Mutating a minibinder against FlgC

The target is the bacterial flagellar basal-body rod protein FlgC.

Target sequence: MEEMFMPLKISATALEAQKIRMNVIASNIANVNSTRTPEGGAYKRKDVVFESYLFDAHSAGVNISKIIEDQRPFRMVYDPAHPDADKGGYVSYPNINTIEETVNLISATRAYEANLTIINSYKEMFMKTLDLTRV

Starting binder sequence: DDDIFEFYSKVLPKAKKVLKELLAKKDDEDQRELLMAVIEYIEESDDPESLFAGILLAEIVISKLSN

A model of the two together, with the target as the first chain:
Amino acid sequence: MEEMFMPLKISATALEAQKIRMNVIASNIANVNSTRTPEGGAYKRKDVVFESYLFDAHSAGVNISKIIEDQRPFRMVYDPAHPDADKGGYVSYPNINTIEETVNLISATRAYEANLTIINSYKEMFMKTLDLTRV
Amino acid sequence: DDDIFEFYSKVLPKAKKVLKELLAKKDDEDQRELLMAVIEYIEESDDPESLFAGILLAEIVISKLSN
């Protein structure tokens, strides 16, 4: 019984993880030019940390553990006319490569799709099993 | 199956319309490329799982880029 549900449990946790990842990546892209934020300073790129090492050979699934800020320094661009320029004429921009973020967003969406396919395949299998046992 | 596919087929045209309207308003080249990639994903979707994933992707991108 437990082993029969394990692939569904693994896929369900992966769906949630990929959905969170998609949201984080989309936020990074939306903020690629955000040189000023309510928290002060430029938008800090966010990243997602998965807790895969928390699951040993007997544990199933991948949990999202937290959303963290990327510690890499901002991109400094000389633009003294910019309202957010510092004393040296430099503006801090988020350290975001939008091409990489877009590729990662599509990849996360494909992973979401693949996990949904697994869930639907197991759902079909369970429905056929129930039909054999009831009717 | 057919019922799920029919539901998503009705929702996708609305999502695509909103994405195209947003694309027309955006001047940022990177955001425009993202919107075009999302529209392409949706237009290439032809099964229930890809349609569902496409709707989710569209909802997320519209939410983030509308602000």

Every structure and outcome here is a computed prediction, and none has been measured.

Q: The starting design is the running best. What does D30Q, in the binder's second helix, do to it?

A: The mutation is predicted to be harmful. It trades a negative charge for a longer, neutral amide, but neither design can be placed reliably on FlgC, so contacts offer no explanation.

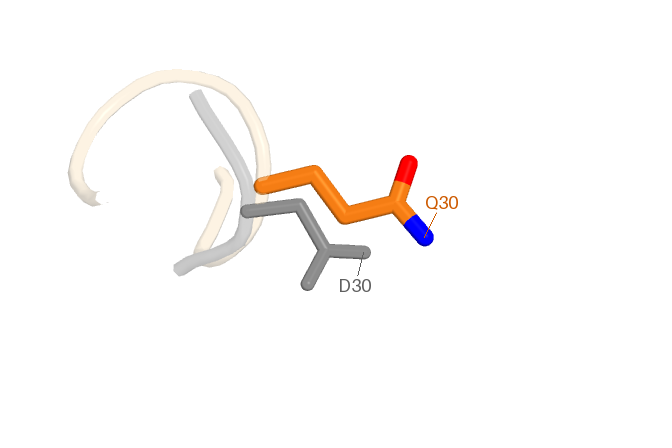
D30Q, with the old binder overlaid on the new pose and no target residue near enough to draw; close-ups show old side chains in gray, new ones in orange and target residues in blue. Here and below, any dashes link polar atoms that lie close in one sampled model; the text follows the consensus of the predictions, so the two can differ.

Q: What about D30Q/N67Q, which also lengthens the binder's C-terminal side chain?

A: This pair is also predicted to be harmful. Position 67 keeps its amide chemistry, and the binder's placement remains uncertain. The starting design stays the running best.

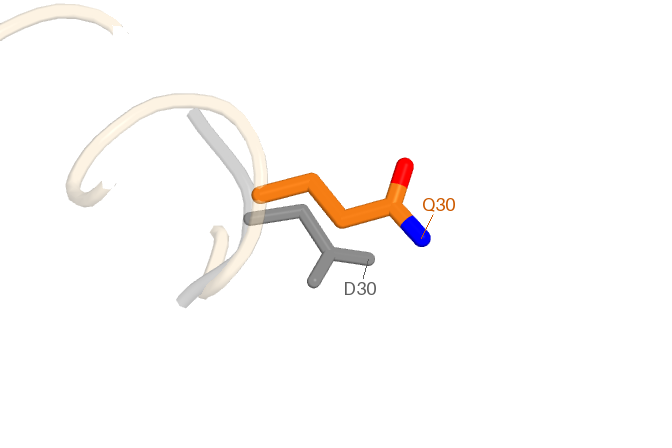
D30Q in the double variant, with the old binder overlaid on the new pose and no target residue in range.

Q: How does L57S/K64L, in the binder's third helix, fare?

A: The predicted effect is harmful. One position goes from hydrophobic to small and polar, the other from charged to hydrophobic. There is no dependable pose to interpret, and neither mutation can be singled out.

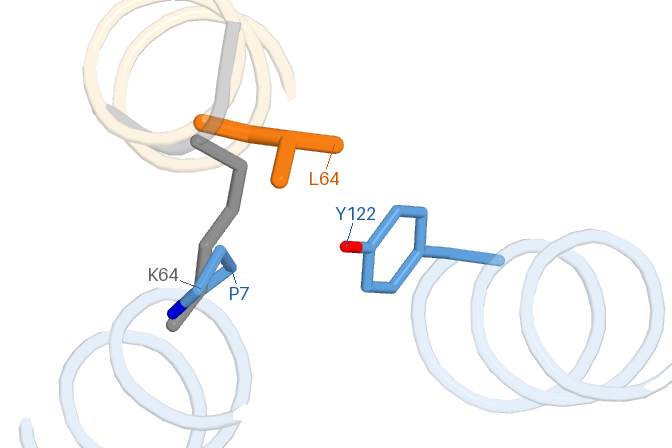
K64L near target P7 and Y122, with the old binder overlaid on the new pose.

Q: V61I adds a carbon to a branched side chain in the same helix. What follows?

A: It is predicted to be harmful. The chemistry changes little, and with the docking still unresolved, the reason is unclear.

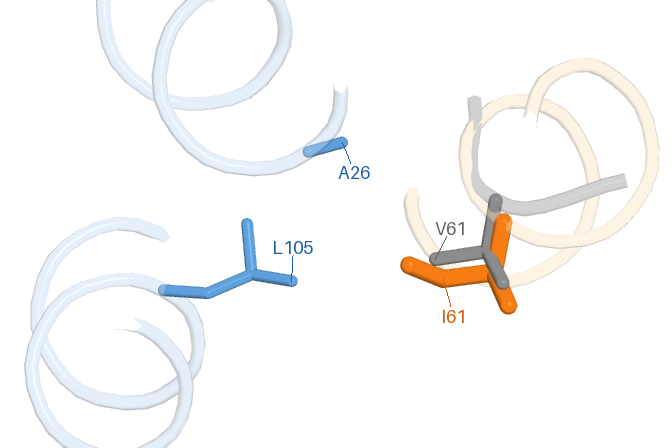
V61I with target A26 and L105.

Q: And Y41L/I60V, spanning the binder's second and third helices?

A: Together they are predicted to be harmful. Position 41 loses its ring and hydroxyl, and position 60 shrinks, but there are no trustworthy contacts to compare. The starting design is retained.

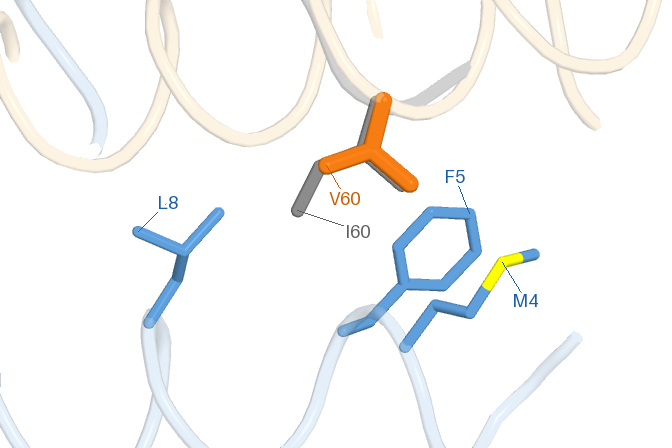
I60V near target M4, F5 and L8, with the old binder overlaid on the new pose.

Q: A15K puts a long, positive side chain on the binder's first helix. What would you expect?

A: It is predicted to be very helpful, and this variant becomes the running best. The binder now takes up a well-defined position on FlgC. Yet its K15 makes no lasting contact with the target, so the benefit is presumably indirect, perhaps through the way the binder's own helices sit together.

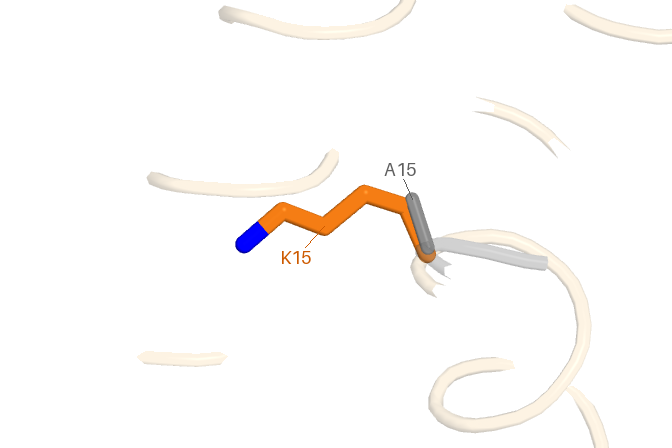
A15K, with no target residue close enough to show.

Q: With A15K in place, what does D30Q do?

A: Here it is predicted to be very harmful. In the running best, binder D30 rests against target T98 and hydrogen-bonds to it, whereas with glutamine the whole pose becomes uncertain. A short carboxylate is a good hydrogen-bond acceptor, and a longer amide may not reproduce its geometry.

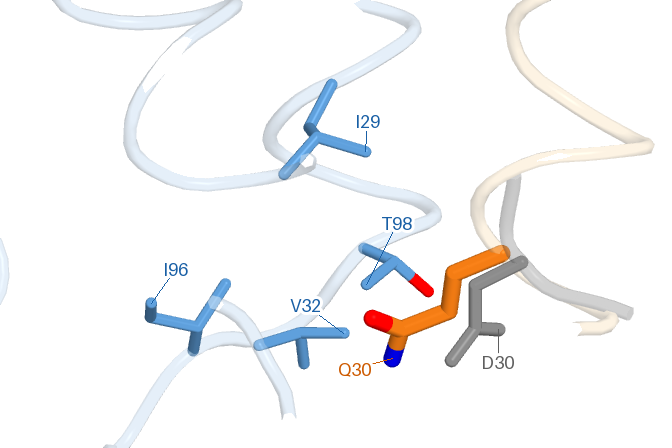
D30Q overlaid on the earlier pose, with target I29, V32, I96 and T98.

Q: K64R/L65I keeps a positive charge and a hydrophobic residue near the end of the binder's third helix. How does it compare?

A: The pair is predicted to be very harmful. Binder K64 lies against target A26 and S27, hydrogen-bonding to the serine, and binder L65 meets target A30. The variant has no reliable placement. Side-chain shape may matter against these small residues, though either mutation could be responsible.

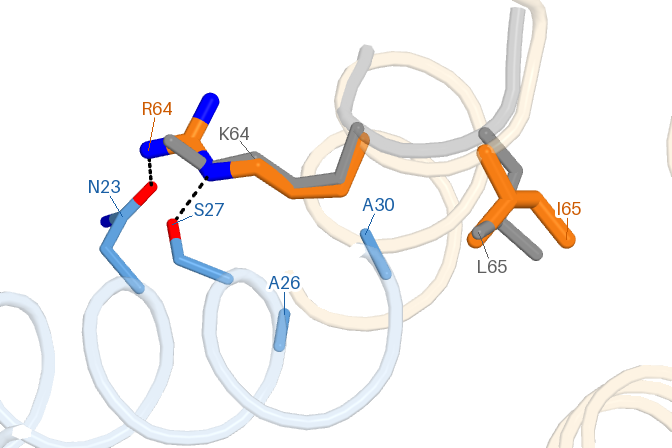
K64R/L65I with target N23, A26, S27 and A30.

Q: What happens with L34V/D47T, in the binder's second helix and the loop after it?

A: This variant is predicted to be very helpful, and the running best becomes A15K/L34V/D47T. Binder L34 touched target I29, and the smaller V34 sits against both I29 and T102. Binder D47 held a negative charge near target E113, while neutral T47 only grazes that glutamate. Binder Q31 also gains a hydrogen bond to the backbone of target I29. A closer fit and less repulsion are both plausible causes, and their shares cannot be separated.

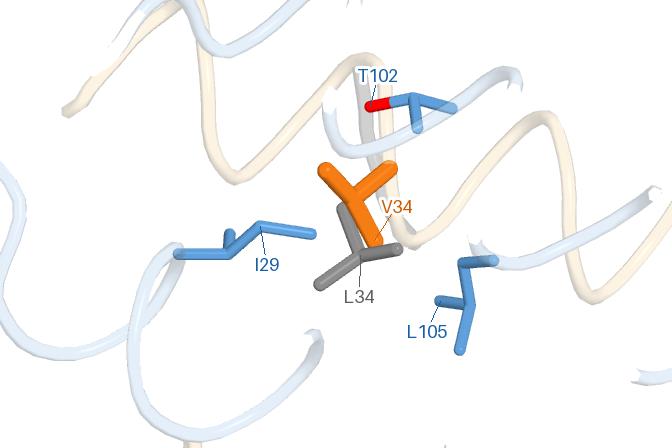
L34V with target I29, T102 and L105.

Q: S9A removes a hydroxyl from the binder's first helix. What is the effect?

A: It is predicted to be harmless, with no real gain. Neither serine nor alanine has a persistent contact with FlgC, which fits the indifference. The mutation is not carried forward.

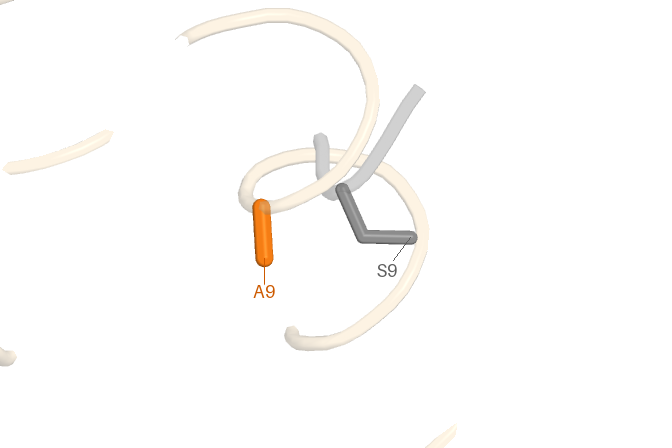
S9A, with no target residue close enough to show.

Q: How about E49L/K64R, at opposite ends of the binder's third helix?

A: A very harmful effect is predicted. Binder E49 lies along target L116 and T117 and hydrogen-bonds to N120. Leucine touches T117 and N120, but its side chain cannot form that bond. Binder R64 keeps the lysine's hydrogen bond to target S27 and adds one to N23, while binder V34 loses target T102. The losses may outweigh the new bond, although neither mutation is tested alone.

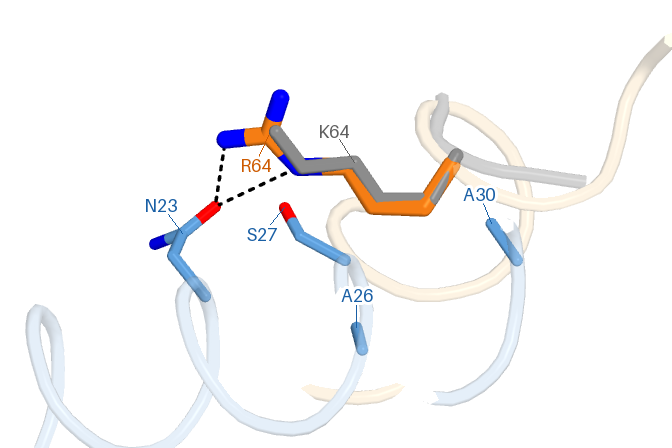
K64R with target N23, A26, S27 and A30.

Q: What does A53W, also in the third helix, bring?

A: Tryptophan is predicted to be very harmful. Binder A53 nestles against target E113, and with W53 the complex is no longer well defined. The likely reason is space, since a gap that suits a methyl group may have no room for an indole ring.

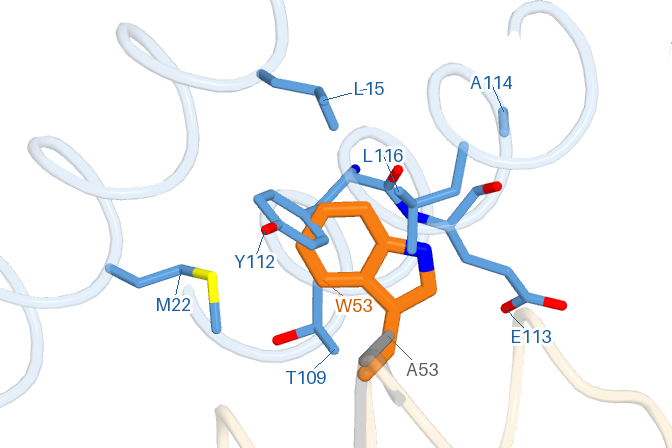
A53W overlaid on the earlier pose, with target residues including T109, Y112, E113 and L116.

Q: D30Y/L65E takes a negative charge off the binder's second helix and puts one on its third. What results?

A: The combination is predicted to be very harmful. The running best has D30 bonded to target T98 and L65 against target A30, but the variant cannot be docked with any certainty. A bulky ring could crowd the first site and a carboxylate could suit the second poorly. Either or both may be at fault.

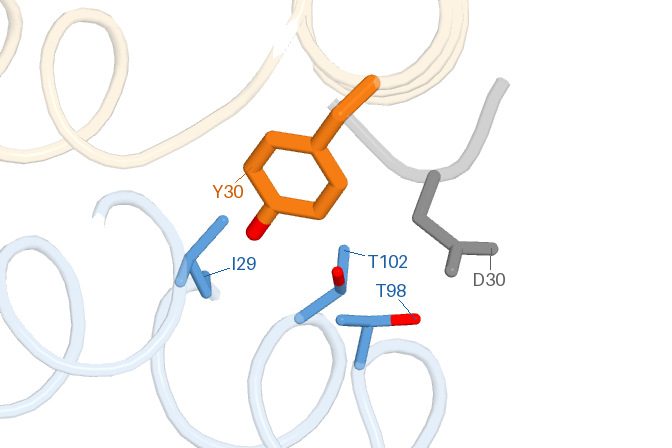
D30Y overlaid on the earlier pose, with target I29, T98 and T102.

Q: What about T47H/S50K, where the binder's loop leads into its third helix?

A: These mutations are predicted to be harmful. Binder H47 hydrogen-bonds to target E113, which threonine only brushed, and binder K50 leans on E113 as serine did. Elsewhere, however, binder V34 parts from target T102, and binder E44 loses its salt bridge with target R110. The local gain seems to come at the expense of the wider fit.

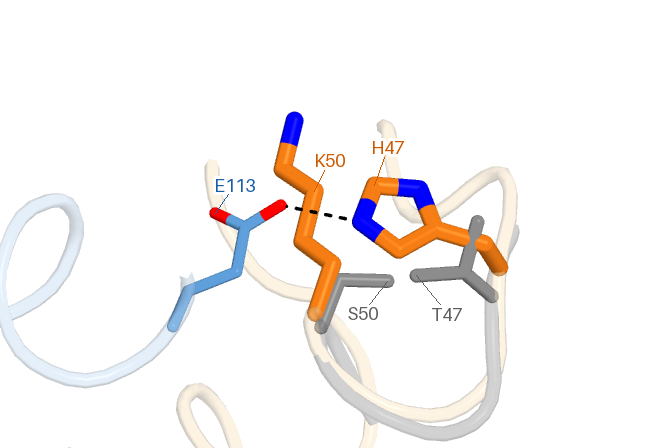
T47H/S50K with target E113.

Q: K64S shortens a binder side chain and removes its charge. How does that turn out?

A: The change is predicted to be harmless, and the running best stays as it is. Serine keeps the contact with target A26 and gives up the hydrogen bond to target S27. This suggests that neither that bond nor the positive charge contributes much.

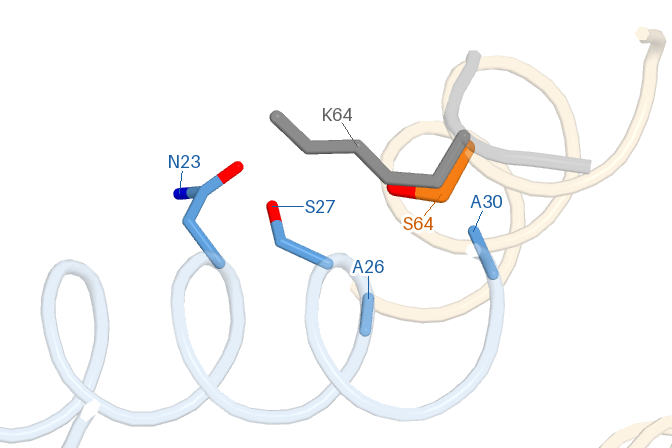
K64S with target N23, A26, S27 and A30.

Q: And V61Q, about one turn earlier in that helix?

A: This one is predicted to be very harmful. Binder V61 only skims target L105, yet glutamine leaves the binder without a settled position. So light a contact hardly explains the result. Since isoleucine was also unfavorable in the starting design, the site may have little room for anything larger than valine.

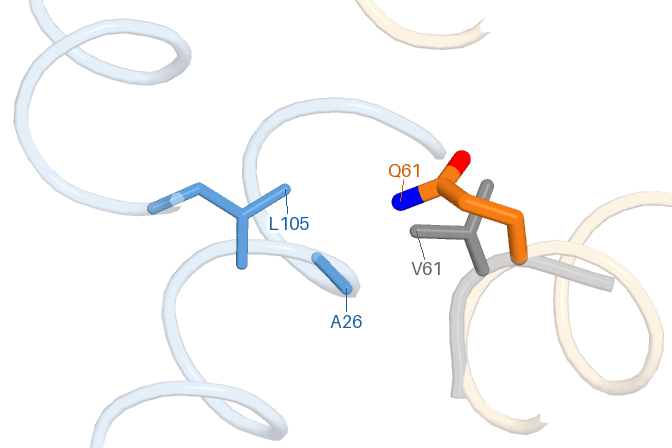
V61Q overlaid on the earlier pose, with target A26 and L105.

Q: What does I60S do at the neighboring binder position?

A: Serine is predicted to be harmful here. Binder I60 fits against target M22 and N23. S60 replaces that packing with a hydrogen bond to N23, and binder V34 loses touch with target T102. The polar bond is apparently a poor exchange for hydrophobic bulk beside the methionine.

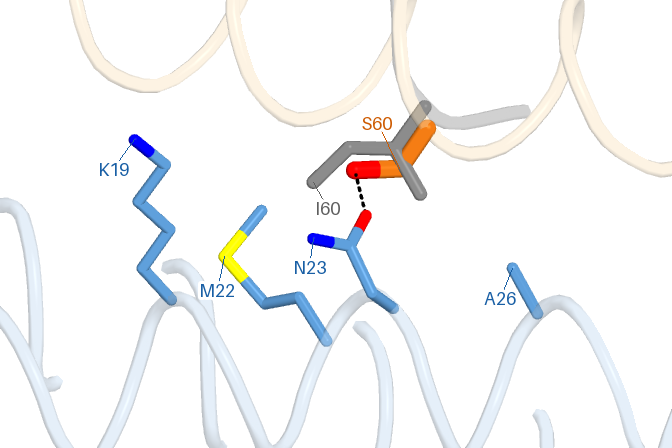
I60S with target K19, M22, N23 and A26.

Q: D30E keeps the binder's charge and lengthens the side chain by one carbon. What would you expect?

A: It is predicted to be very harmful. Aspartate hydrogen-bonds and packs with target T98, while glutamate yields no dependable arrangement of the two proteins. Charge alone is evidently not enough. Every replacement tried here is longer than aspartate, which points to reach as the constraint.

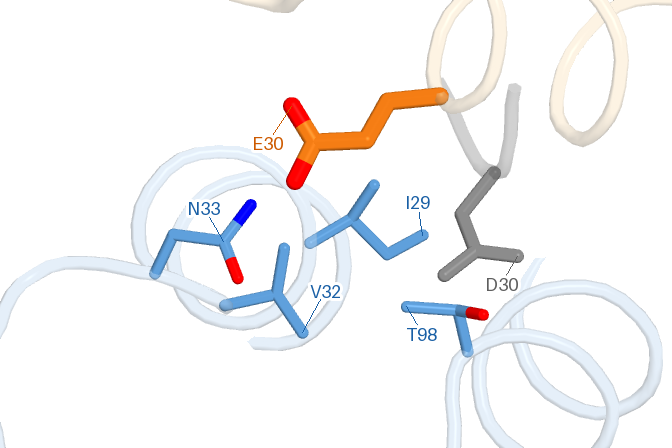
D30E overlaid on the earlier pose, with target I29, V32, N33 and T98.

Q: Q31K swaps an amide for a positive charge in the binder's second helix. How does it fare?

A: The mutation is predicted to be helpful and joins the running best. Binder Q31 hydrogen-bonded to the backbone of target I29. K31 bonds to the backbone of target A30 instead and also lies against that residue. Lysine may suit this spot because its amine can reach a backbone carbonyl while its hydrocarbon stem covers the alanine.

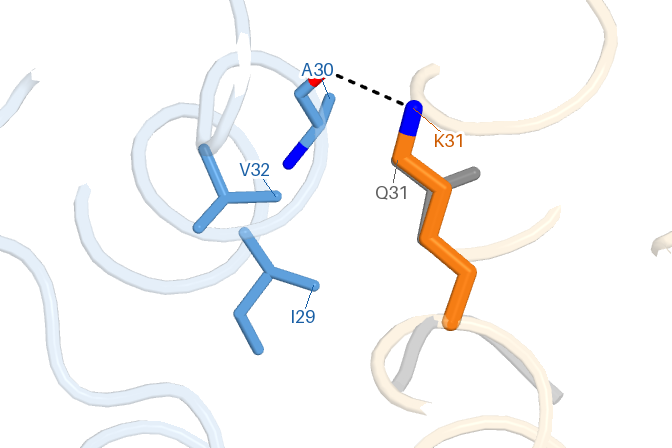
Q31K with target I29, A30 and V32.

The best design overall is A15K/Q31K/L34V/D47T. It is predicted to be far better than the start, and its modelled interface is well defined.

Final binder sequence: DDDIFEFYSKVLPKKKKVLKELLAKKDDEDKREVLMAVIEYIEESDTPESLFAGILLAEIVISKLSN

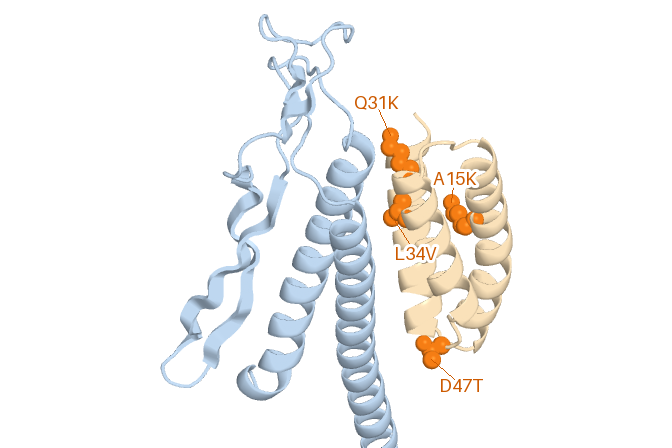
The whole final complex, with the target in pale blue, the binder in pale orange and side chains that differ from the start as orange spheres.

For this face of FlgC, the predictions favor a binder whose second and third helices present a hydrophobic center with polar edges. Binder F52, L56, L57 and I60 together cover target M22, L105, T109, Y112 and L116. Binder A37 and Y41 meet target I106, and Y41 also hydrogen-bonds to target E113. Of these binder positions, only 60 is tested alone, and it prefers isoleucine to serine.

At one edge, the predictions favor a short aspartate at binder position 30 against target T98 and a lysine at 31 against target A30, with binder D28 bonding to target N33 nearby. Valine at binder 34 and neutral threonine at 47 are favored as a pair, and lysine at 15 helps without a steady target contact. Binder E49, bonded to target N120, and binder L65, against target A30, seem worth keeping, though that evidence comes from double mutations. Binder position 64 accepts lysine or serine.

The predictions argue against longer side chains at binder position 30, a bulky ring at 53, glutamine at 61 and probably a negative charge at 47. They also give little reason to chase a new hydrogen bond when it costs existing packing, such as that of binder V34 against target T102.